# Designing a minibinder against a YacP-like NYN domain protein

A glutamate flanked by tyrosines on one helix marked this site on the target, a YacP-like NYN domain protein from Chlamydiota. Every structure and effect described here came from prediction, with nothing measured.

Target sequence: MRYFVDGYNLLFHLTKKRNPLRQYRHELITYFANSISSFLDIVLVFDGSDPHEKHSTKHHIDQVEIIYTPMCMTADFYIFEEIQLHKNPAHTTVVSNDQELIIRCRALGAKTLSLTDFLSYIAKKNAKKKRSIVTPAQETSQEIFRLLKIFEDKLKEP

Starting minibinder, 89 residues: MTFAEALERLRRKAEEKEGITMMLIPEGYDDDGNPLYRLELFYDGDEPDSFRFPTDQPDPRRLTIRFPGNDDPALIRLLLAMAAFLERL

Backbone model:
Amino acid sequence: MRYFVDGYNLLFHLTKKRNPLRQYRHELITYFANSISSFLDIVLVFDGSDPHEKHSTKHHIDQVEIIYTPMCMTADFYIFEEIQLHKNPAHTTVVSNDQELIIRCRALGAKTLSLTDFLSYIAKKNAKKKRSIVTPAQETSQEIFRLLKIFEDKLKEP
Amino acid sequence: MTFAEALERLRRKAEEKEGITMMLIPEGYDDDGNPLYRLELFYDGDEPDSFRFPTDQPDPRRLTIRFPGNDDPALIRLLLAMAAFLERL
Repeated sequence: MRYFVDGYNLLFHLTKKRNPLRQYRHELITYFANSISSFLDIVLVFDGSDPHEKHSTKHHIDQVEIIYTPMCMTADFYIFEEIQLHKNPAHTTVVSNDQELIIRCRALGAKTLSLTDFLSYIAKKNAKKKRSIVTPAQETSQEIFRLLKIFEDKLKEP
Repeated sequence: MTFAEALERLRRKAEEKEGITMMLIPEGYDDDGNPLYRLELFYDGDEPDSFRFPTDQPDPRRLTIRFPGNDDPALIRLLLAMAAFLERL
């Protein structure tokens, strides 16, 4: 199964921030590269940011494929075209909250997921992989208490 | 107050502050079925050399913490303290 994800759409979903989201692309890429999503064929698509680039560029960080589209091409258009050209669209999934994109991609025979459902799916896959790599509950509680003391002490300062 | 309410208050404060970005990343589930999160706060404003989160972490302009999404009173207090800190900025 090949998953096409609109990178900036997902960043907005995670941050709810209207400022330029480009600076947080590395965090999203790192999340997918370091997670159990490594068992998934993920294509993370970012809208073009280089006015001199005329064609989509493709990069890999571990198993994650990263696409930067040209400025004249949206991530949605790239995703639709890739599914349209796919030999077996039923083996593709578009991950988006954009209903127009979802409807168009379903018409091509692709599967669809909302951003919320995709993140839940990834979290479930990560839980199965990370059972052998577990942060002890005691260590997590100690970190919470330590940071709580630091913040509460800071708030007492004039 | 619940975990969800405390987290939403923190999110709203981060959204209101110029130069602050919050990211909440799901990282699986614990054995009890609680979702696991990584919370990131970033300072991305105009004065990076003068800003510090009140942490002992290596990067003073970044706060990273992992926690289960549950109604742990210490976690709720921490989220509210972080929101109060952001409000004072």

The binder's first two strands lay against the target's Tyr24, Glu27 and Tyr31, while its second helix met the target helix around Phe151. In each round, a script made swaps in the reference, meaning the best design so far.

## The sheet and the second helix

Round 1 made E40L and F42E on the binder's second strand. Glu40 had sat near the like-charged target Glu27, and Phe42 against target Tyr24 and Glu27. The modelled interaction got stronger, and this design became the reference. Leu40 nestled against both target residues, and Glu42 hydrogen-bonded to Tyr24. Relief of repulsion and a new polar contact could each have helped.

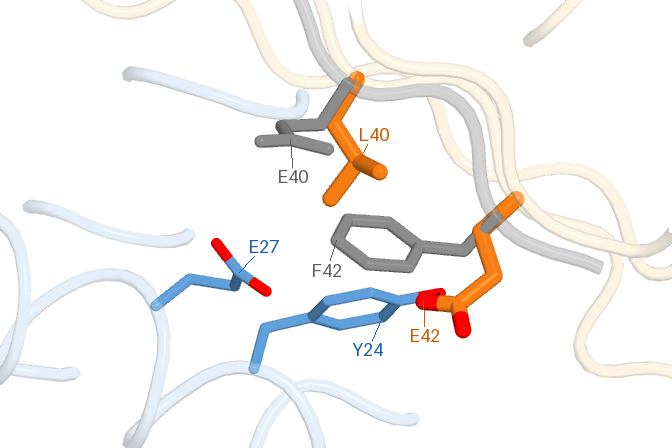
F42E and E40L beside target Tyr24 and Glu27, with old side chains gray, new ones orange and target residues blue. Throughout, dashed lines are the polar contacts of just the one model drawn; only those that persist from model to model count as bonds in the text.

Round 2 combined D44N, A74L and R77Y. The binder's loop residue Asp44 had hydrogen-bonded to target Tyr24; on the second helix, Ala74 had touched target Phe145, and Arg77 had met Leu148 and formed a salt bridge with Glu152. The modelled interaction became much weaker. No reliable pose emerged, so the lost salt bridge and added bulk were only suspects.

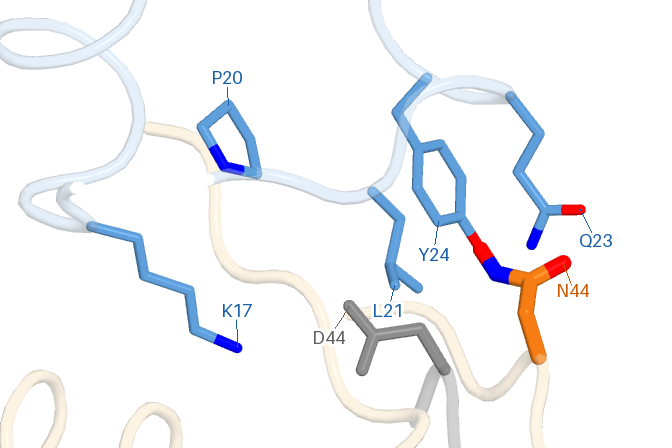
D44N with target Lys17, Gln23 and Tyr24.

Round 3 brought R38K, L40D and A81K. The binder's Arg38 had paired with target Glu27, Leu40 had covered Tyr24 and Glu27, and helical Ala81 had grazed Phe151 and Leu155. The modelled interaction weakened. Lys38 kept the salt bridge and Lys81 reached target Glu152 and Leu155, but Asp40 put negative charge back beside Glu27, a plausible cause.

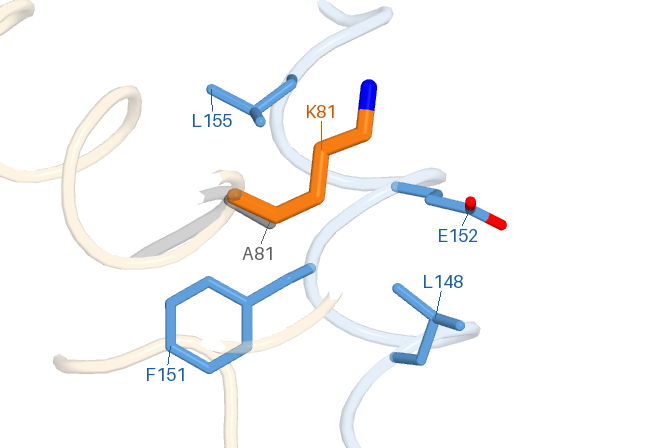
A81K with target Phe151, Glu152 and Leu155.

Round 4 tried E42N, D44N and F67W. The binder's Glu42 and Asp44 had hydrogen-bonded to target Tyr24, and Phe67, on the third strand, had brushed Thr140 and Ile144. A weaker modelled interaction followed. Both asparagines bonded to target Glu27 instead, Trp67 stayed peripheral, and the binder's Pro26 lost its backbone bond to target Tyr31, suggesting that the sheet had shifted.

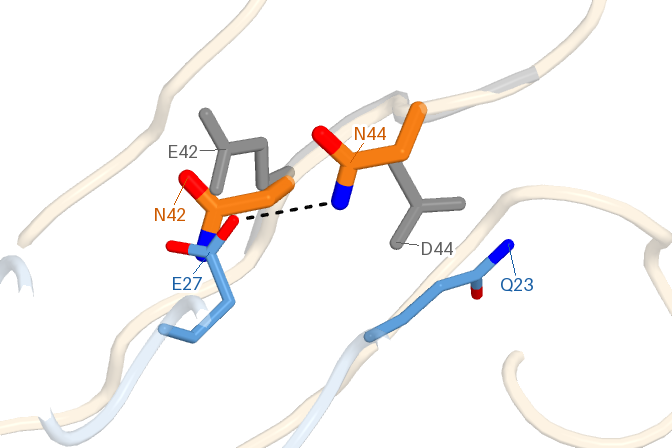
D44N and E42N near target Gln23 and Glu27, with the old binder laid onto the new pose.

Round 5 introduced E47D, Q57S and F85Y. In the binder's loops, Glu47 had no lasting contact and Gln57 had skimmed target Glu143 and Leu147; helical Phe85 had rested on Phe151 and Lys154. The modelled interaction strengthened, and all three swaps were carried forward. Tyr85 additionally reached target Leu155, while neither new loop residue held a contact. No single swap could be credited.

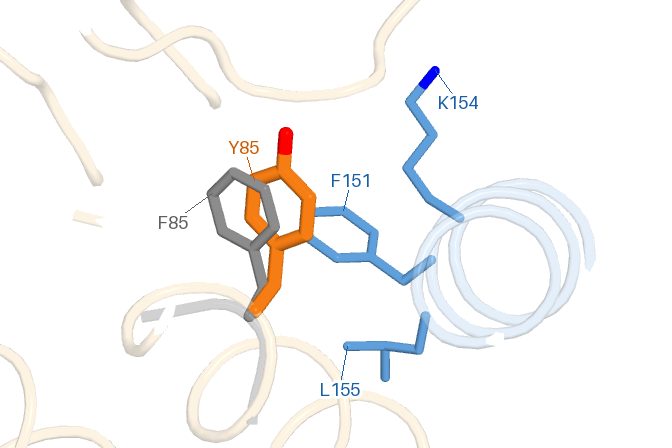
F85Y with target Phe151, Lys154 and Leu155.

## The strands facing Tyr24 and Tyr31

Round 6 paired E42F with L86I. The binder's Glu42 had hydrogen-bonded to target Gln23 and Tyr24, whereas Leu86, on the second helix, had no regular partner. The modelled interaction came out weaker. Ile86 also lacked a partner, and Phe42 lay against target Tyr24 and Glu27, so the lost hydrogen bonds seemed the likelier cause.

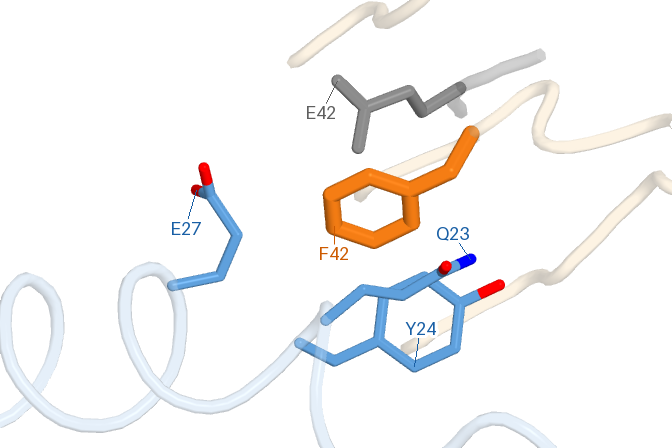
E42F with target Gln23, Tyr24 and Glu27.

Round 7 made I25L on the binder's first strand, where Ile25 had leaned on target Tyr31. The modelled interaction grew much stronger, giving a new reference. Leu25 kept Tyr31 and added target Leu14, which the binder's Met23 now touched too. Leucine branches farther from the backbone than isoleucine, and that shape probably fitted this hydrophobic patch better.

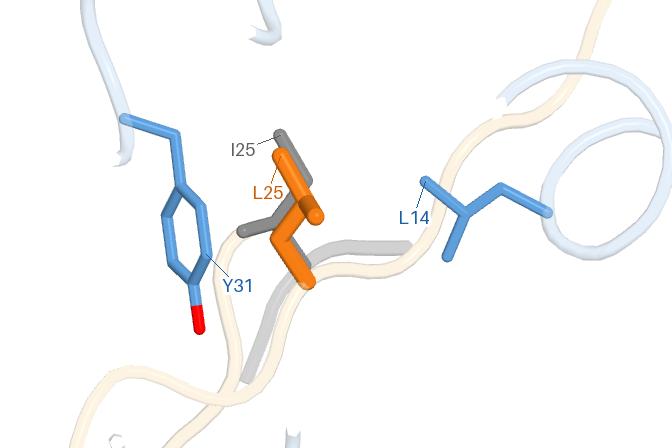
I25L with target Leu14 and Tyr31.

Round 8 tested E42F alone, replacing the binder glutamate that touched and hydrogen-bonded to target Tyr24. This weakened the modelled interaction. Phe42 contacted target Gln23, Tyr24 and Glu27, but the binder's Arg38 lost its salt bridge and Leu40 left Tyr24. The ring apparently gave up a useful hydrogen bond and disturbed its neighbors.

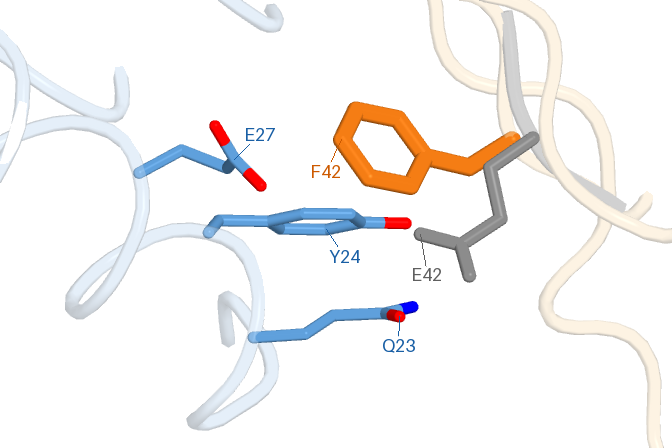
E42F with target Gln23, Tyr24 and Glu27.

## The surface around Ile144 and Phe151

Round 9 made L78M on the binder's second helix, where Leu78 had sat among target Ile144, Leu147 and Leu148. The modelled interaction was essentially unchanged, and the reference stayed. Met78 touched the same residues, suggesting that a flexible hydrophobic chain of similar size could serve equally well.

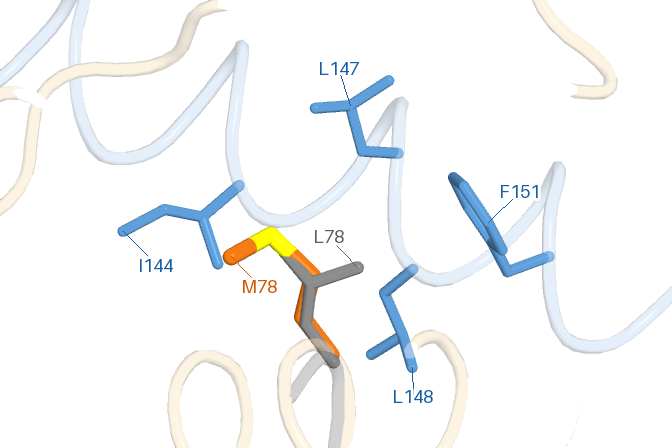
L78M with target Ile144, Leu147, Leu148 and Phe151.

Round 10 combined L24M, R62Q and L78Y. The binder's Leu24 had grazed target Leu14, third-strand Arg62 had paired with target Glu27, and Leu78 had met Ile144, Leu147 and Leu148. The modelled interaction weakened sharply. Met24 stayed marginal, Gln62 lost the salt bridge, and Tyr78 extended to target Phe151. The missing charge or crowding by the ring could have been responsible.

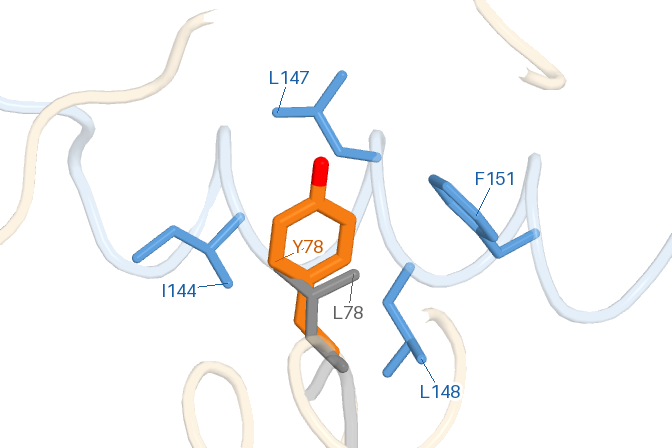
L78Y with target Ile144, Leu147, Leu148 and Phe151.

Round 11 tried R11Q, E42M and Y85E. On the binder's first helix, Arg11 had bonded to the backbone of target Leu14; Glu42 had bonded to Tyr24, and Tyr85 had covered Phe151, Lys154 and Leu155. The result was a weaker modelled interaction. Gln11 merely brushed target Lys16, Met42 touched Tyr24 without a hydrogen bond, and Glu85 retained only Phe151. Each loss may have contributed.

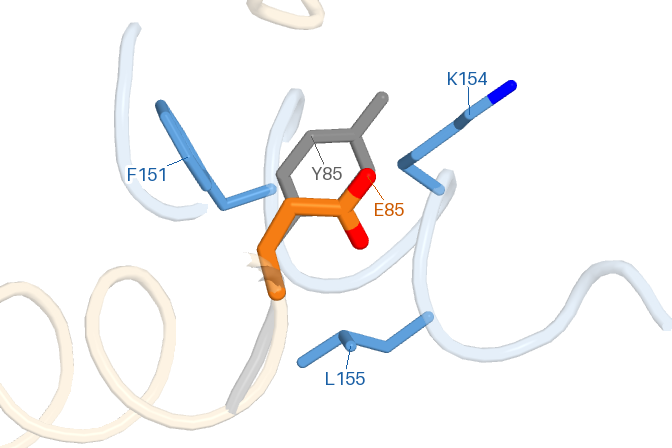
Y85E with target Phe151, Lys154 and Leu155.

Round 12 made A74P, where the binder's alanine had touched target Phe145. The modelled interaction held about level, and the swap was not kept. Pro74 preserved the contact, probably because proline is compact and often tolerated near the start of a helix.

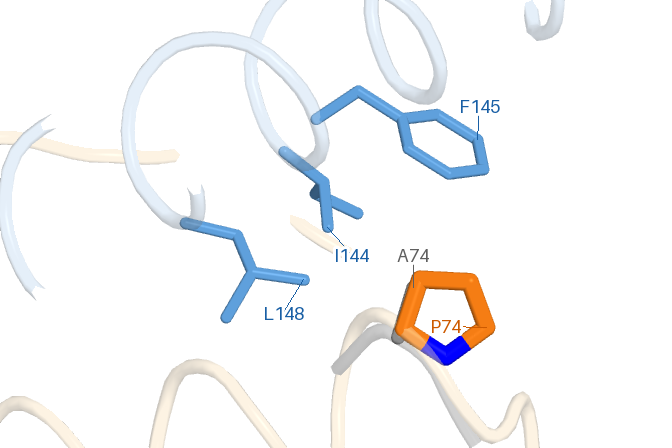
A74P with target Ile144, Phe145 and Leu148.

Round 13 made Y85F, removing the hydroxyl from the binder ring that lay against target Phe151, Lys154 and Leu155. Little changed in the modelled interaction, so Tyr85 stayed. Phe85 kept Phe151 and Lys154. The hydroxyl thus appeared dispensable, which cast doubt on F85Y as the source of the gain in round 5.

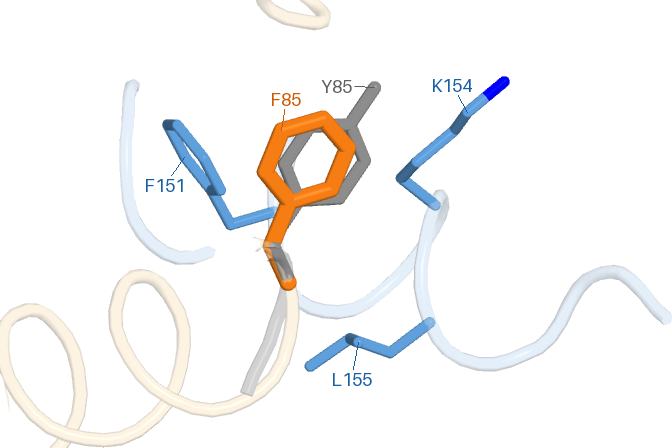
Y85F with target Phe151, Lys154 and Leu155.

Round 14 made F67K, at a binder position only lightly touching target Thr140 and Ile144. The modelled interaction got far weaker. Lys67 found no lasting partner, and the binder's Arg38 lost its salt bridge to target Glu27. So slight an original contact did not explain the drop; the phenylalanine may have supported the binder's own fold.

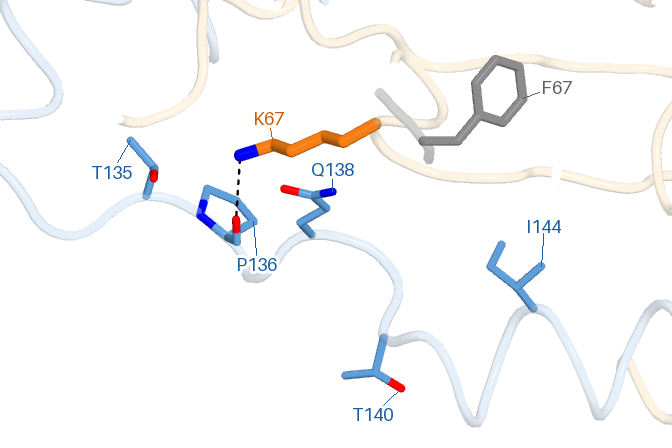
F67K with target Thr135, Thr140 and Ile144.

Round 15 paired R66V with Y85W. The binder's third-strand Arg66 had skimmed target Ile133, Thr135 and Thr140, and Tyr85 had covered Phe151, Lys154 and Leu155. A large weakening of the modelled interaction followed. Val66 only grazed Thr140, Trp85 kept only Phe151, and the binder's Tyr29 left target Ala123 and Lys124. Either swap might have shifted the fit.

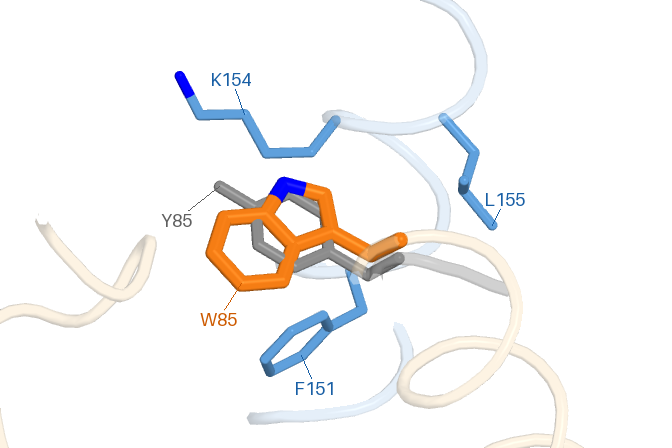
Y85W with target Phe151, Lys154 and Leu155.

## Along the first strand

Round 16 brought T21W and A81T. The binder's Thr21 had touched target Thr15 and hydrogen-bonded to Tyr24, while Ala81 had lain just within reach of Phe151, Glu152 and Leu155. The modelled interaction was much weaker. Trp21 spread across target Thr15, Lys17 and Tyr24, and Thr81 pressed against Phe151 and Glu152. Neither position 21 nor the binder's Glu42 still bonded to Tyr24, and extra bulk seemed a poor substitute.

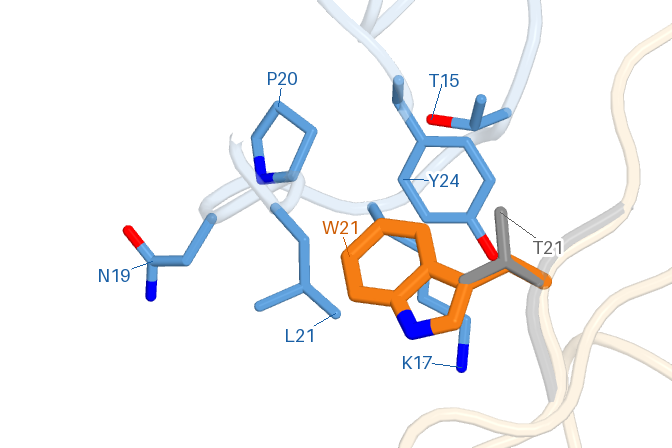
T21W with target Thr15, Lys17 and Tyr24.

Round 17 combined M22Q, Y29L and L75I. The binder's Met22 had brushed target Leu14 and Thr15, Tyr29 had spanned Ala123, Lys124 and Ala127, and helical Leu75 had met Ile144. Together, the swaps greatly weakened the modelled interaction. Gln22 and Ile75 kept their predecessors' contacts, but Leu29 reached only Ala127, making the lost ring a plausible but unproven cause.

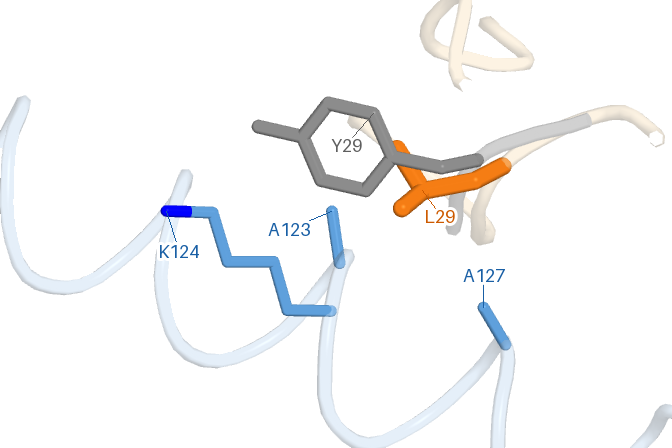
Y29L with target Ala123, Lys124 and Ala127.

Round 18 made P26W. The binder's Pro26 had rested against target Leu119, with its backbone hydrogen-bonded to Tyr31. The modelled interaction turned far weaker. Trp26 kept that bond but touched target Ala123 instead; the binder's Leu25 lost target Leu14, and the binder's Glu27 lost its bond to the backbone of target Asn126 or its side chain, a link made through the backbone. The large ring probably displaced the strand.

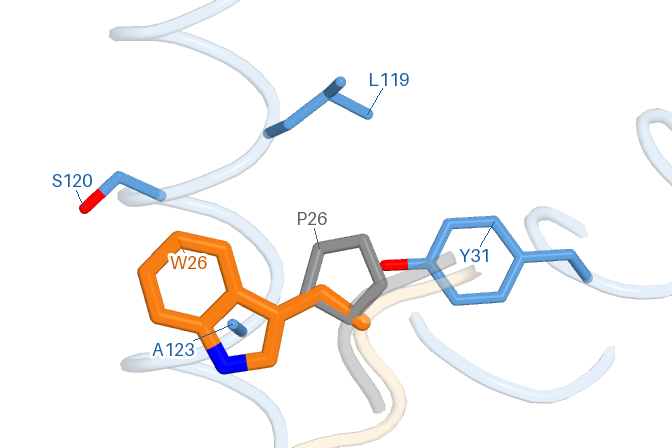
P26W with target Tyr31, Leu119 and Ala123.

## What the target wants from a binder

The best design was the reference from round 7, carrying I25L, E40L, F42E, E47D, Q57S and F85Y. Its interface was confidently predicted, and its modelled interaction was much stronger than the starting design's.

Final sequence: MTFAEALERLRRKAEEKEGITMMLLPEGYDDDGNPLYRLLLEYDGDDPDSFRFPTDSPDPRRLTIRFPGNDDPALIRLLLAMAAYLERL

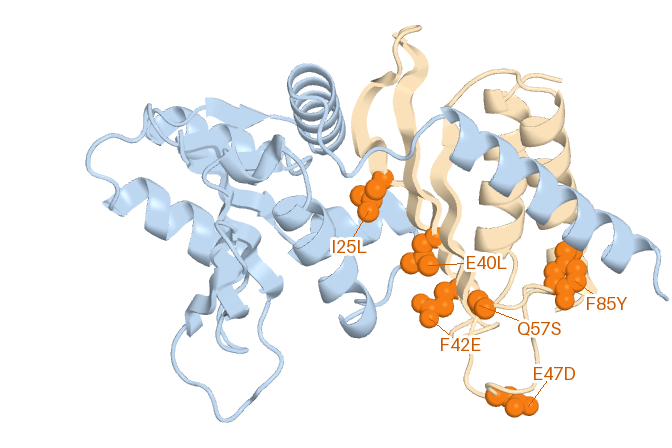
The final complex, with the target pale blue, the binder pale orange and side chains that differ from the start as orange spheres.

On the binder's sheet, the predictions favored leucine at 25 against target Leu14 and Tyr31, proline at 26 beside Leu119, and glutamate at 42 hydrogen-bonding to Tyr24. With less certainty, because these swaps came in groups, they favored Thr21 and Asp44 as further partners for target Tyr24, and Tyr29 across target Ala123 to Ala127. Target Glu27 appeared best served by leucine at binder position 40, with positive charges at 38 and 62.

On the binder's second helix, the predictions accepted alanine or proline at 74 against target Phe145, leucine or methionine at 78 among Ile144, Leu147 and Leu148, and tyrosine or phenylalanine at 85 over Phe151. The best design also retained Arg77, paired with target Glu152.

The clearest things to avoid in the binder were tryptophan at 26, phenylalanine at 42 and lysine in place of Phe67, despite that residue's slight contact with the target. Grouped swaps also cautioned against an acid at 40, larger side chains at 21 and 81, tyrosine at 78, and glutamate or tryptophan at 85.